User: The target is an RNA helicase from Viridiplantae, possibly just one domain of it.

Target sequence: MGDNTVPEIQRTNLANVGLTLKSLGIDNVMQFDFMDPPPDEALLKAHELLYALSSLNKFVASEKYKCSDDIISIAAMLSVGKSIFYRPKDKQVYADNAMMNFHTGNVGDHITLLRVYNSWKKTNYSTQCMRQTRDIRDQLAGLLERVEIELTSNSSDVDAIKKSITSGFFPHSARLQKFGLYKTIKHLQNVRIHPGSGLAQVLPRWVVYHELVLTTKEYMRQVTEINPEWLVEIAPHYYQLKDVEDSYSKKMPRGAGRAYLDR

Starting binder sequence: SSRIRELLERLRDKFAKNPDASPETLEEAAVLLFKVAKEMAYNGPPDDDLVKEFQRLSKKFVGAVRRYARESSR

Predicted structure:
């Protein structure tokens, strides 16, 4: 921890801006379905700009953590529908093996999406879904250039990517209870990791997730393990030390605890 | 804070000059909104009046996109 004053101020401001943008209901506007008929290019561009605005926290954080190129790839993958892992009938075994390779190292679902995108890049975007995802990513890259966020890649620094994602999704956090049951930290909602997640058998103690889906139970989709201290560092006005404390005897991180008490 | 005020004034003027919010206007408005939000994230929240203006113009942008989408789907 070098300069605590500047990073602490930046973390607080970014979280507050993100909550302000969320209060505007931009995510509800983005629920528009573009599949039939295809929208014109200008409308598609406008919706991609709305998506970028709603995702501002992770893009600004990615500038600080020097992984903005990686984050726009993940953002493009998140914007595409559930069908990105199409399984041809006669190739189901090969599709399952390919998914296992992308999950290697229990890196979490967001980094798995990055790995999938990079593999599509190697195959020169051979399908329509891959090309649609590339086009969304290209629009996001153009926006970041216009707003003076340099594109940098740091795919080997897993924590930099995870911190950037956490900055964009900090309200979507959960802690493991028992038997695979999680509770969301702020609202104490009972949730579980979706069976399709690479972390479904890992069950990390602290996670962030992209969305909740209700089927038989409420499932977290696109899950990434986090260090709980990141929640307090990134969103100190949203999380208190007690929210991320292991209440059963864990020592509080002295830096994080002191920073909040000294404010 | 003067940077945020400048950007918000440019955004307000852009909408005033282009009440039908052409695609070009929507793109520039999105860039200006993003720049305001980035400035607030790095340099702290400005006066409450500027925060309210940011919220108002953001709502206007969202409405303009929604209106364009309805008219384009005719």
């Amino acid at each position: 921890m070098g300069d605590n004053t500047v990073p602490e101020i930046q973390r607080t401001n970014l979280a507050n801006v993100g909550l302000t943008l969320k209060s505007l209901g931009i995510d509800n506007v983005m629920q528009f379905d573009f599949m039939d008929p295809p929208p014109d290019e200008a409308l598609l561009k406008a919706h991609e700009l709305l998506y970028a605005l709603s995702s501002l926290n992770k893009f600004v954080a990615s500038e600080k953590y020097k992984c903005s190129d990686d984050i726009i790839s993940i953002a493009a993958m998140l914007s595409v529908g559930k069908s990105i892992f199409y399984r041809p009938k006669d190739k189901q075994v090969y599709a399952d093996n390919a998914m296992m390779n992308f999950h290697t190292g229990n890196v979490g679902d967001h980094i798995t999406l990055l790995r999938v995108y990079n593999s599509w890049k190697k195959t020169n975007y051979s399908t329509q879904c891959m090309r649609q995802t590339r086009d969304i990513r290209d629009q996001l890259a153009g926006l970041l250039e216009r707003v003076e966020i340099e594109l940098t890649s740091n795919s080997s620094d897993v924590d930099a990517i995870k911190k950037s994602i956490t900055s964009g999704f900090f309200p979507h956090s959960a802690r493991l209870q028992k038997f695979g049951l999680y509770k969301t930290i702020k609202h104490l909602q009972n949730v579980r990791i979706h069976p399709g997640s690479g972390l479904a058998q890992v069950l990390p103690r602290w996670v962030v997730y992209h969305e909740l889906v209700l089927t038989t139970k409420e499932y977290m989709r696109q899950v990434t393990e986090i260090n709980p201290e990141w929640l307090v560092e990134i969103a100190p006005h949203y999380y208190q030390l007690k929210d991320v404390e292991d209440s059963y005897s864990k020592k509080m991180p002295r830096g994080a605890g002191r920073a909040y008490l000294d404010r | 804070s003067s940077r945020i005020r400048e950007l918000l004034e440019r955004l307000r003027d852009k909408f005033a000059k282009n009440p039908d919010a052409s695609p070009e206007t929507l793109e520039e408005a999105a860039v200006l909104l993003f720049k305001v939000a980035k400035e607030m994230a790095y340099n702290g929240p400005p006066d409450d009046d500027l925060v309210k203006e940011f919220q108002r113009l953001s709502k206007k942008f969202v409405g303009a996109v929604r209106r364009y989408a309805r008219e384009s789907s005719r």

All structures and binding effects here are computed, not measured.

Take the binder mutations lysine 38 to methionine, in helix 2, and phenylalanine 54 to glutamate, in helix 3. Lys38 forms a salt bridge with target Glu63, hydrogen-bonds to the Glu148 backbone and touches Ile149, while Phe54 rests on target Leu21. Does this variant retain, exceed or fall short of the starting binder's predicted binding?

Model: It falls far short, with no reliable bound structure. Methionine cannot form the salt bridge, and glutamate brings charge to a nonpolar contact, so either could be responsible. The starting binder remains the parent sequence.

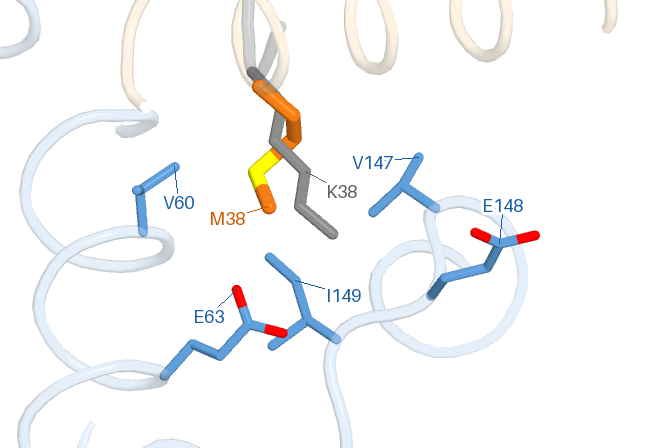
Lysine 38 to methionine, overlaid on the parent's pose near target Glu63, Glu148 and Ile149, with the old side chain gray, the new one orange and target residues blue. The close-ups each come from a single predicted structure, whose polar contacts are dashed; the discussion ignores those that don't recur across predictions.

User: In helix 2, Phe34 lies against target Ala52, Leu53, Leu56, Val147 and Ile149, and Asn43 grazes target Asn13. Is phenylalanine 34 to tyrosine with asparagine 43 to phenylalanine a predicted gain of binding?

Model: No, it loses predicted binding and cannot be placed confidently. Burying tyrosine's hydroxyl in that hydrophobic pocket may be costly, though the other mutation could contribute.

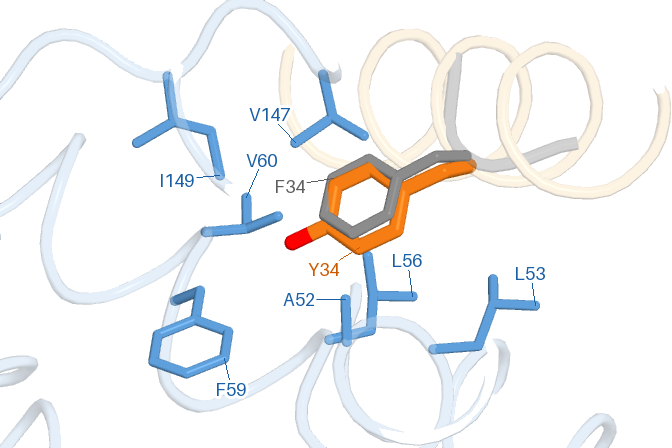
Phenylalanine 34 to tyrosine among target Ala52, Leu53, Leu56 and Val147.

User: Helix 2's Val31 brushes target Arg146 and Val147. Helix 3's Tyr68 hydrogen-bonds to target Asp40 and touches Leu43. How would you classify the predicted effect of valine 31 to alanine with tyrosine 68 to phenylalanine?

Model: Essentially unchanged, so the parent sequence stays. Ala31 meets target Leu49, and Phe68 keeps target Leu43. The lost hydrogen bond seems dispensable here.

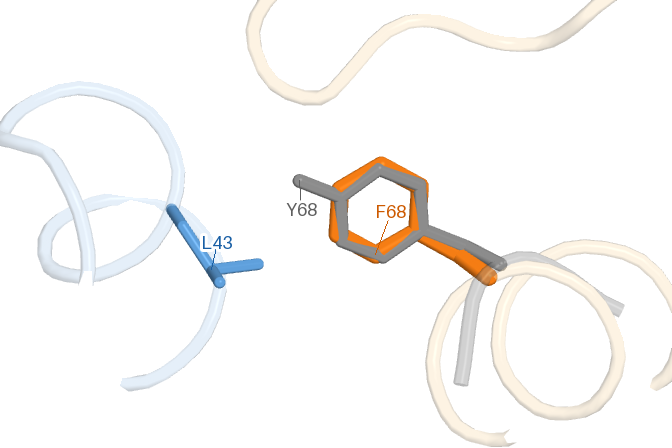
Tyrosine 68 to phenylalanine beside target Leu43, with the old binder overlaid on the new pose.

User: Helix 2's Ala41 sits on target Leu14, and Gly44, in the following loop, skims target Asn13. Would alanine 41 to leucine with glycine 44 to leucine be a step backward?

Model: Yes, predicted binding worsens. Leu41 meets target Val60 instead, and Leu44 finds no stable partner. Binder Phe34 and Phe61 lose target Ile149 and Leu50, respectively, suggesting that the added bulk disturbs the fit.

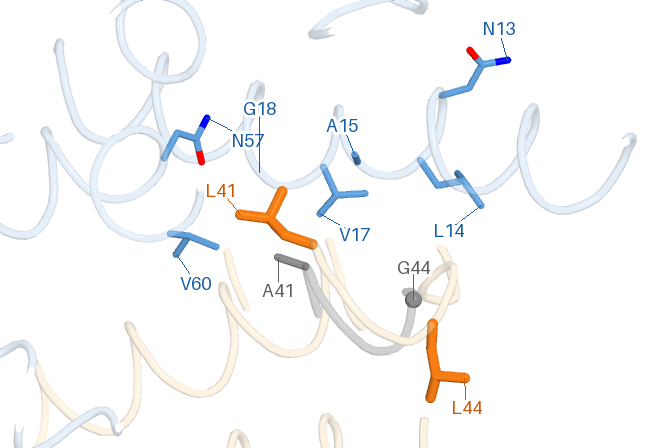
Alanine 41 to leucine and glycine 44 to leucine near target Asn13, Leu14 and Val60.

User: Good or bad for predicted binding: lysine 38 to valine with alanine 41 to aspartate? These replace the residues contacting target Glu63 and Leu14.

Model: Very bad, with no trustworthy pose. The likely costs are the missing salt bridge and a carboxylate facing a leucine.

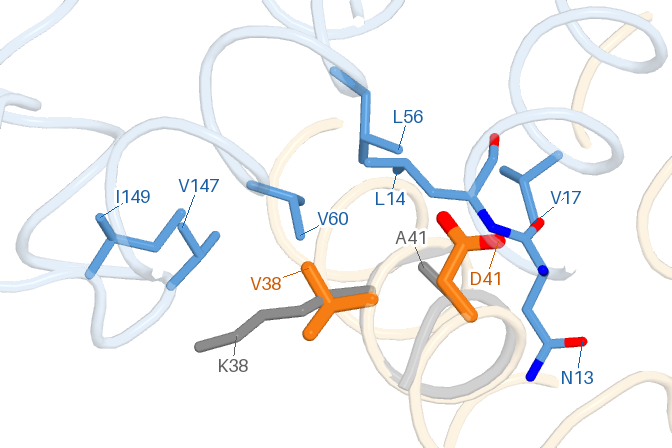
Lysine 38 to valine and alanine 41 to aspartate, overlaid on the parent's pose near target Leu14, Val60 and Ile149.

User: Helix 2's Ala37 touches target Leu56, and Lys38 pairs with target Glu63. What's the predicted outcome of alanine 37 to leucine with lysine 38 to asparagine?

Model: A large reduction, again without a dependable structure. Leucine may crowd the interface, and asparagine is short and uncharged. Three variants lacking the positive charge at 38 now fare badly, though each has another mutation.

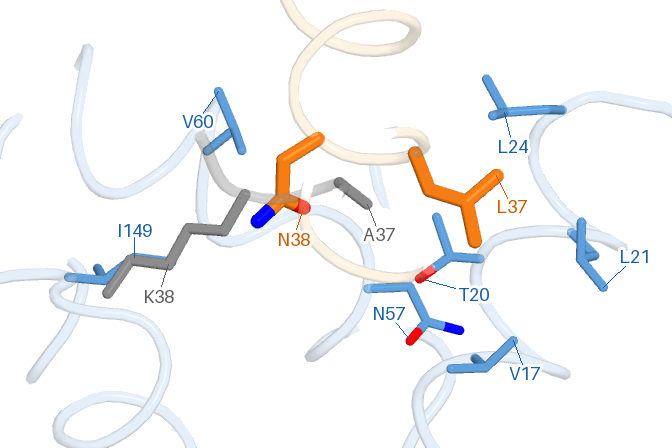
Alanine 37 to leucine and lysine 38 to asparagine near target Val17, Leu21 and Val60.

User: Helix 2's Ala30 touches target Leu49, and Tyr68 contacts target Asp40 and Leu43. Does alanine 30 to leucine with tyrosine 68 to phenylalanine retain, exceed or fall short of the parent's predicted binding?

Model: It far exceeds it and becomes the parent sequence. Leu30 spans target Leu49, Leu53 and Leu143, while Phe68 shifts to target Ala42 and Lys45. Leucine plausibly fills hydrophobic space that alanine leaves empty, although neither mutation is tested alone.

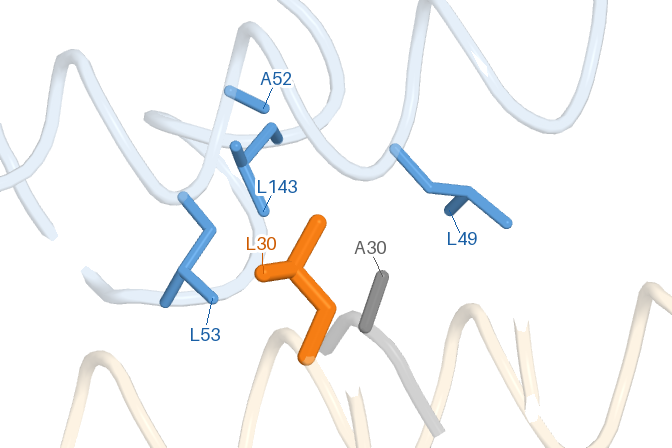
Alanine 30 to leucine among target Leu49, Ala52, Leu53 and Leu143.

User: In helix 3, Ala69 lightly touches target Leu43 and Ala46, and Ser72 grazes target Ala42. Should alanine 69 to aspartate with serine 72 to isoleucine count as a gain?

Model: No, predicted binding drops and the binder sits differently. Asp69 has no lasting contact, and Ile72 only skims target Leu14. Aspartate may be unwelcome beside the nonpolar residues of the original site.

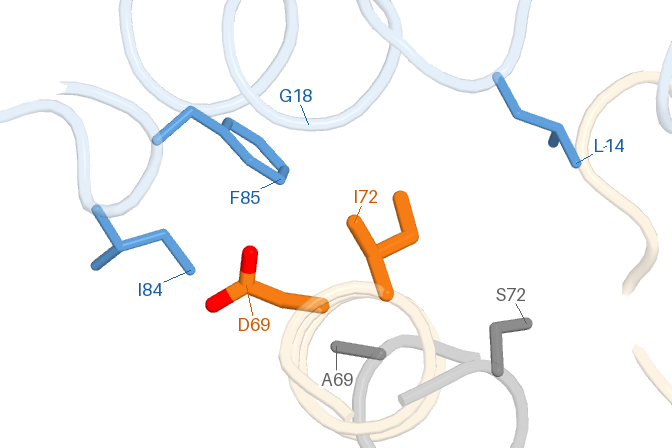
Alanine 69 to aspartate and serine 72 to isoleucine, with the old binder overlaid on the new pose and target Leu14, Gly18, Ile84 and Phe85 drawn.

User: Helix 2's Glu28 just reaches target Arg146, and helix 3's Arg66 brushes target Leu24, Gly25 and Val29. Is predicted binding increased, decreased or unchanged by glutamate 28 to aspartate with arginine 66 to glutamine?

Model: Increased, and both mutations join the parent sequence. Asp28 forms a salt bridge with target Arg146, and Gln66 settles on target Val29. The shorter side chains may each fit their partners better.

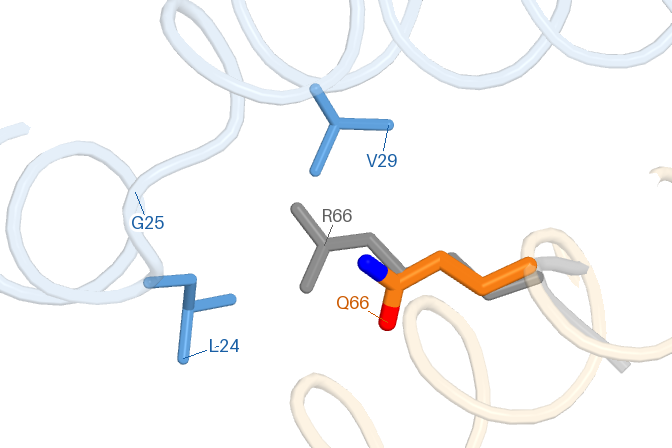
Arginine 66 to glutamine near target Leu24, Gly25 and Val29.

User: Helix 2's Tyr42 lies against target Glu63 and hydrogen-bonds to it, while Phe54 now rests on target Val17. Would tyrosine 42 to glutamate with phenylalanine 54 to methionine be a setback?

Model: Yes, predicted binding worsens greatly and the pose changes. Glu42 lies near target Glu63, and Met54 moves to target Leu49. Repulsion between the glutamates is a plausible cause, as is losing the ring at 54.

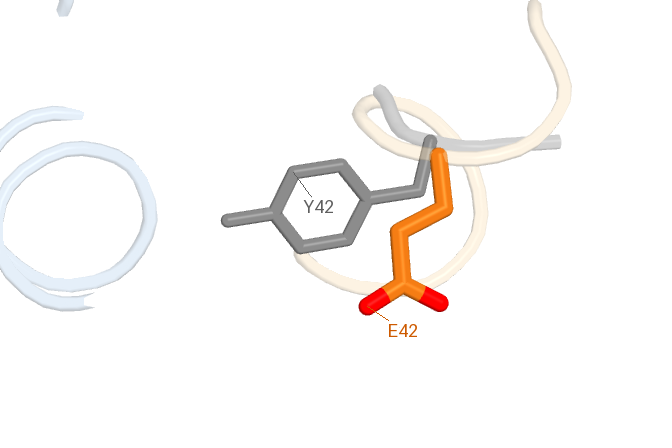
Tyrosine 42 to glutamate, with the old binder overlaid on the new pose and no target residue near enough to draw.

User: Phe34 now contacts target Ala52, Leu56, Phe59, Leu143 and Val147, and Tyr42 bonds to target Glu63. Good or bad in the predictions: phenylalanine 34 to methionine with tyrosine 42 to asparagine?

Model: Neither, so the parent sequence stands. Met34 keeps target Leu56 and Val147, and Asn42 makes no consistent contact. A flexible hydrophobic side chain apparently suffices at 34, and the tyrosine's hydrogen bond looks optional.

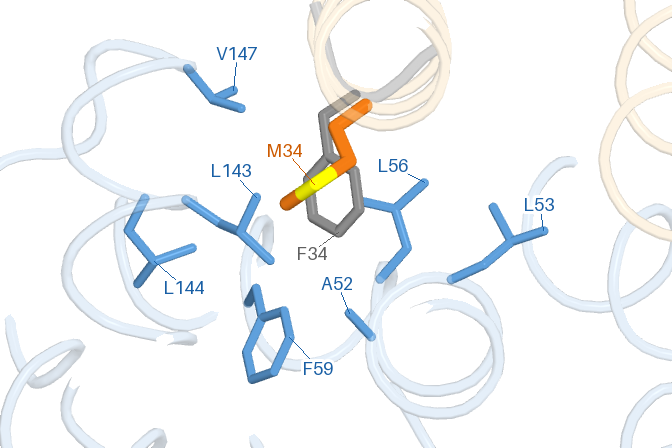
Phenylalanine 34 to methionine among target Leu56, Phe59, Leu143 and Val147.

User: Helix 2's Glu27 forms a salt bridge with target Lys45, and helix 3's Ser58 skims target Leu21 and Leu24. What comes of glutamate 27 to aspartate with serine 58 to phenylalanine?

Model: A large reduction in predicted binding, with a different pose. Asp27 pairs with target Arg146, and Phe58 lands on target Leu49, Ala52 and Leu53. The ring may be too bulky for the original arrangement, though the shortened acid could also matter.

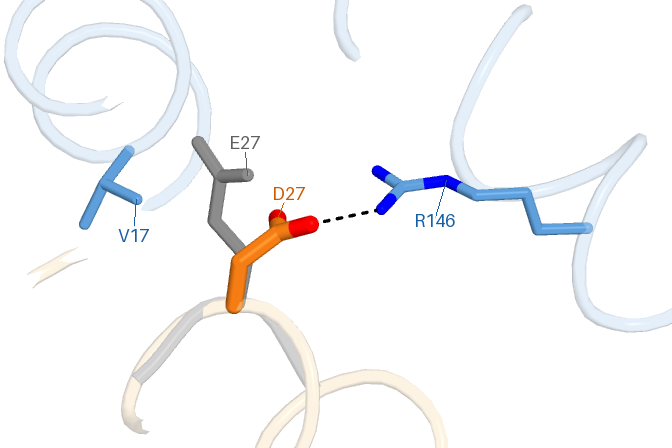
Glutamate 27 to aspartate, with the old binder overlaid on the new pose and target Val17 and Arg146 drawn.

User: Helix 2's Pro23 now has no stable partner, and helix 3's Lys59 rests on target Leu24. Does proline 23 to valine with lysine 59 to glutamine match, exceed or trail the parent's predicted binding?

Model: It exceeds it and becomes the parent sequence. Val23 meets target Lys45, which binder Phe68 releases, and Gln59 keeps target Leu24. The valine contact may help, as may removing a charge beside a leucine.

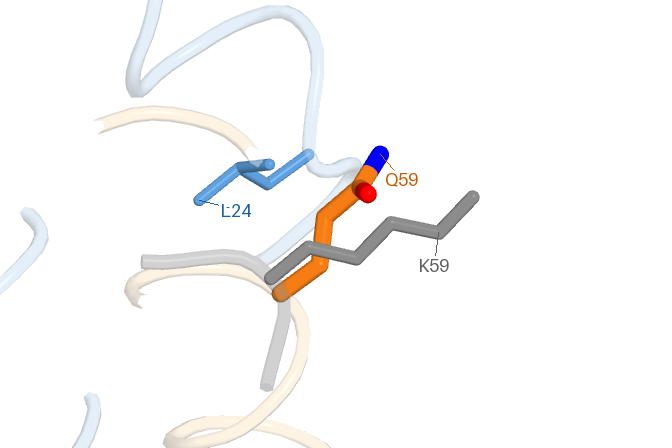
Lysine 59 to glutamine beside target Leu24.

User: Asn43 lacks a regular target contact, and Ala69 grazes target Leu43 and Ala46. Is asparagine 43 to glutamate with alanine 69 to isoleucine a predicted gain?

Model: No, it is about neutral and is not kept. Glu43 brushes target Ile9 and Asn13, while Ile69 nestles against target Phe32, Leu43, Ala46 and His47. Binder Leu26 and Val65 both lose target Leu49, perhaps offsetting the new packing.

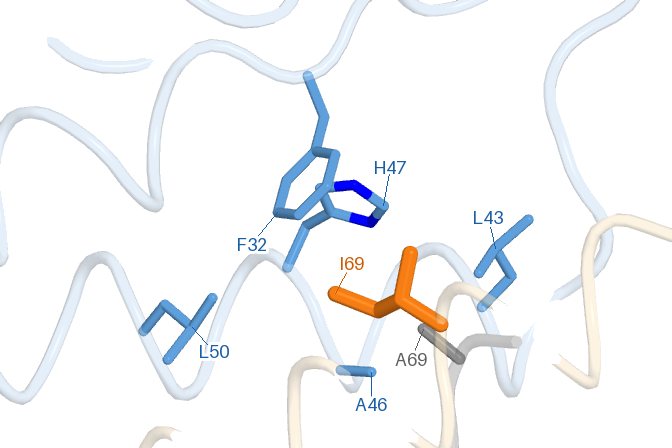
Alanine 69 to isoleucine among target Phe32, Leu43, Ala46 and His47.

User: Loop residue Gly44 skims target Ile9 and Asn13, and helix 3's Val62 touches target Ile26 and Leu50. How would you classify glycine 44 to proline with valine 62 to isoleucine?

Model: Predicted binding is about unchanged, and the parent stays. Pro44 rests on target Asn13, and Ile62 adds target Leu24, Val29 and Leu53. Binder Lys38 loses target Ile149 and its bond to the Val147 backbone, which may cancel the benefit.

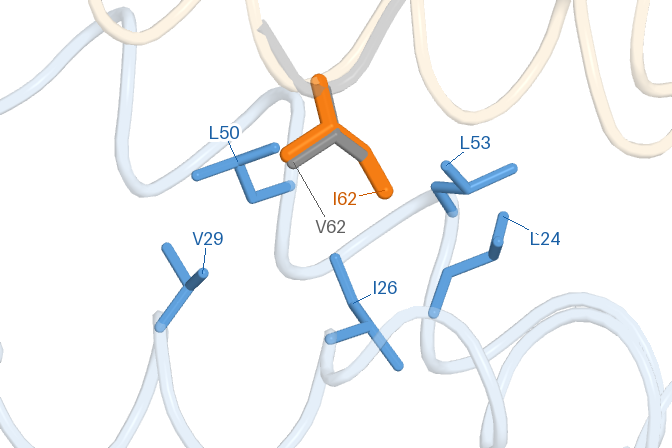
Valine 62 to isoleucine among target Leu24, Ile26, Val29, Leu50 and Leu53.

User: Lys38 pairs with target Glu63, bonds to the Val147 and Glu148 backbones, and touches Val60 and Ile149. Helix 3's Gln55 rests on target Thr20. Would lysine 38 to arginine with glutamine 55 to glutamate be a step backward?

Model: No, predicted binding roughly stands still, so the parent remains. Glu55 keeps target Thr20. Arg38 loses the backbone bonds but retains target Ile149 and the Glu63 salt bridge, suggesting that positive charge matters most here.

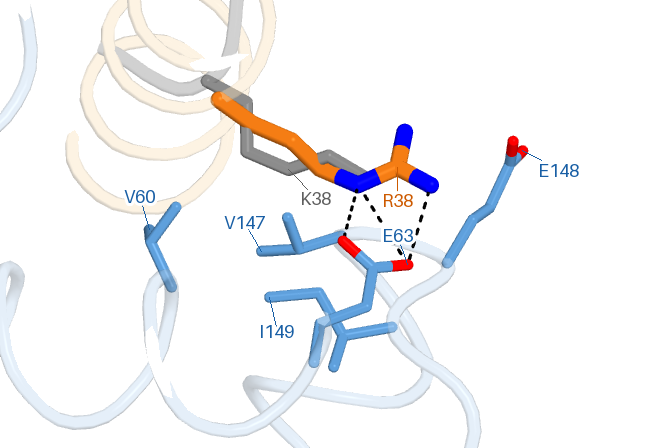
Lysine 38 to arginine near target Glu63, Val147, Glu148 and Ile149.

User: Ala41 touches target Leu14, and Tyr42 has a hydrogen bond to target Glu63 and a backbone one with Gln10. Good or bad: alanine 41 to leucine with tyrosine 42 to leucine?

Model: Bad for predicted binding. Leu41 contacts target Leu14 and Val60, Leu42 finds no firm partner, and binder Lys38 loses target Ile149 and its Val147 backbone bond. Both variants with Leu41 do worse, hinting at crowding without isolating it.

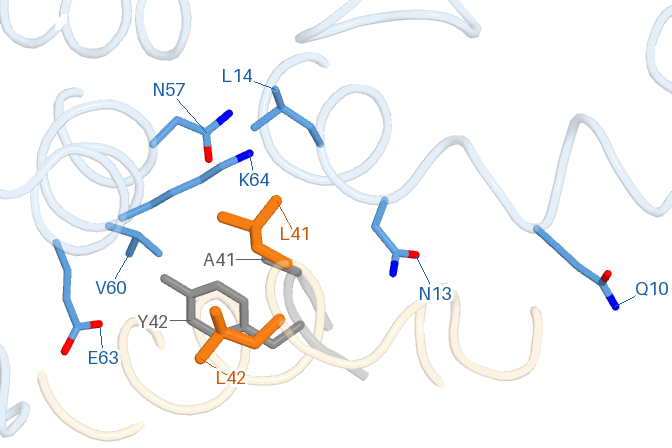
Alanine 41 to leucine and tyrosine 42 to leucine near target Gln10, Leu14, Val60 and Glu63.

User: In helix 3, Val65 sits on target Ala46, Leu49 and Leu50, and Gln66 on target Val29. What's the outcome of valine 65 to leucine with glutamine 66 to isoleucine?

Model: A large reduction in predicted binding. Both positions keep their partners, while binder Leu26, Lys38 and Phe54 lose target Leu49, Val60 and Leu21, respectively. These contacts don't readily explain so large a drop.

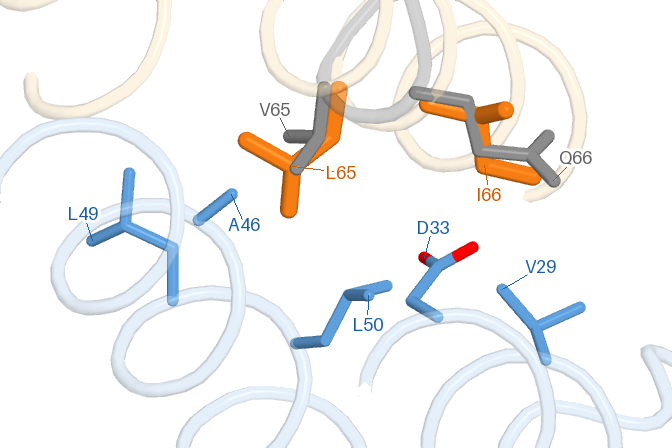
Valine 65 to leucine and glutamine 66 to isoleucine near target Val29, Ala46, Leu49 and Leu50.

User: Which design is best overall?

Model: The current parent sequence, carrying Val23, Asp28, Leu30, Gln59, Gln66 and Phe68. Its modelled interface is confident, and its predicted binding is far better than the starting binder's.

Final sequence: SSRIRELLERLRDKFAKNPDASVETLEDALVLLFKVAKEMAYNGPPDDDLVKEFQRLSQKFVGAVQRFARESSR

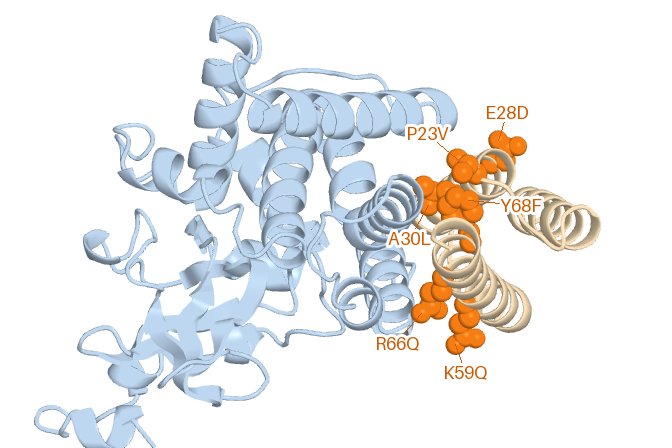
The final complex, with the target pale blue, the binder pale orange and side chains that differ from the start as orange spheres.

User: What does this target want from a binder?

Model: The predictions favor a hydrophobic face on helices 2 and 3, flanked by complementary charges, though paired mutations make each position's role an inference. The binder's core is leucine at 30 against target Leu53 and Leu143, phenylalanine or methionine at 34 against target Leu56 and Val147, and phenylalanine at 54 against target Val17 and Leu21. Valine or isoleucine at 62 and valine at 65 cover target Leu50.

Lysine or arginine at binder position 38 pairs with target Glu63, while binder Glu27 and Asp28 pair with target Lys45 and Arg146. At the edges, the favored binder has valine at 23, glutamine at 59 and 66, and phenylalanine at 68.

The predictions argue against losing the binder's charge at 38, adding acids at 41, 42, 54 or 69, burying a hydroxyl at 34, or enlarging 37, 41, 58 or 65. Extra contacts alone do not ensure better predicted binding.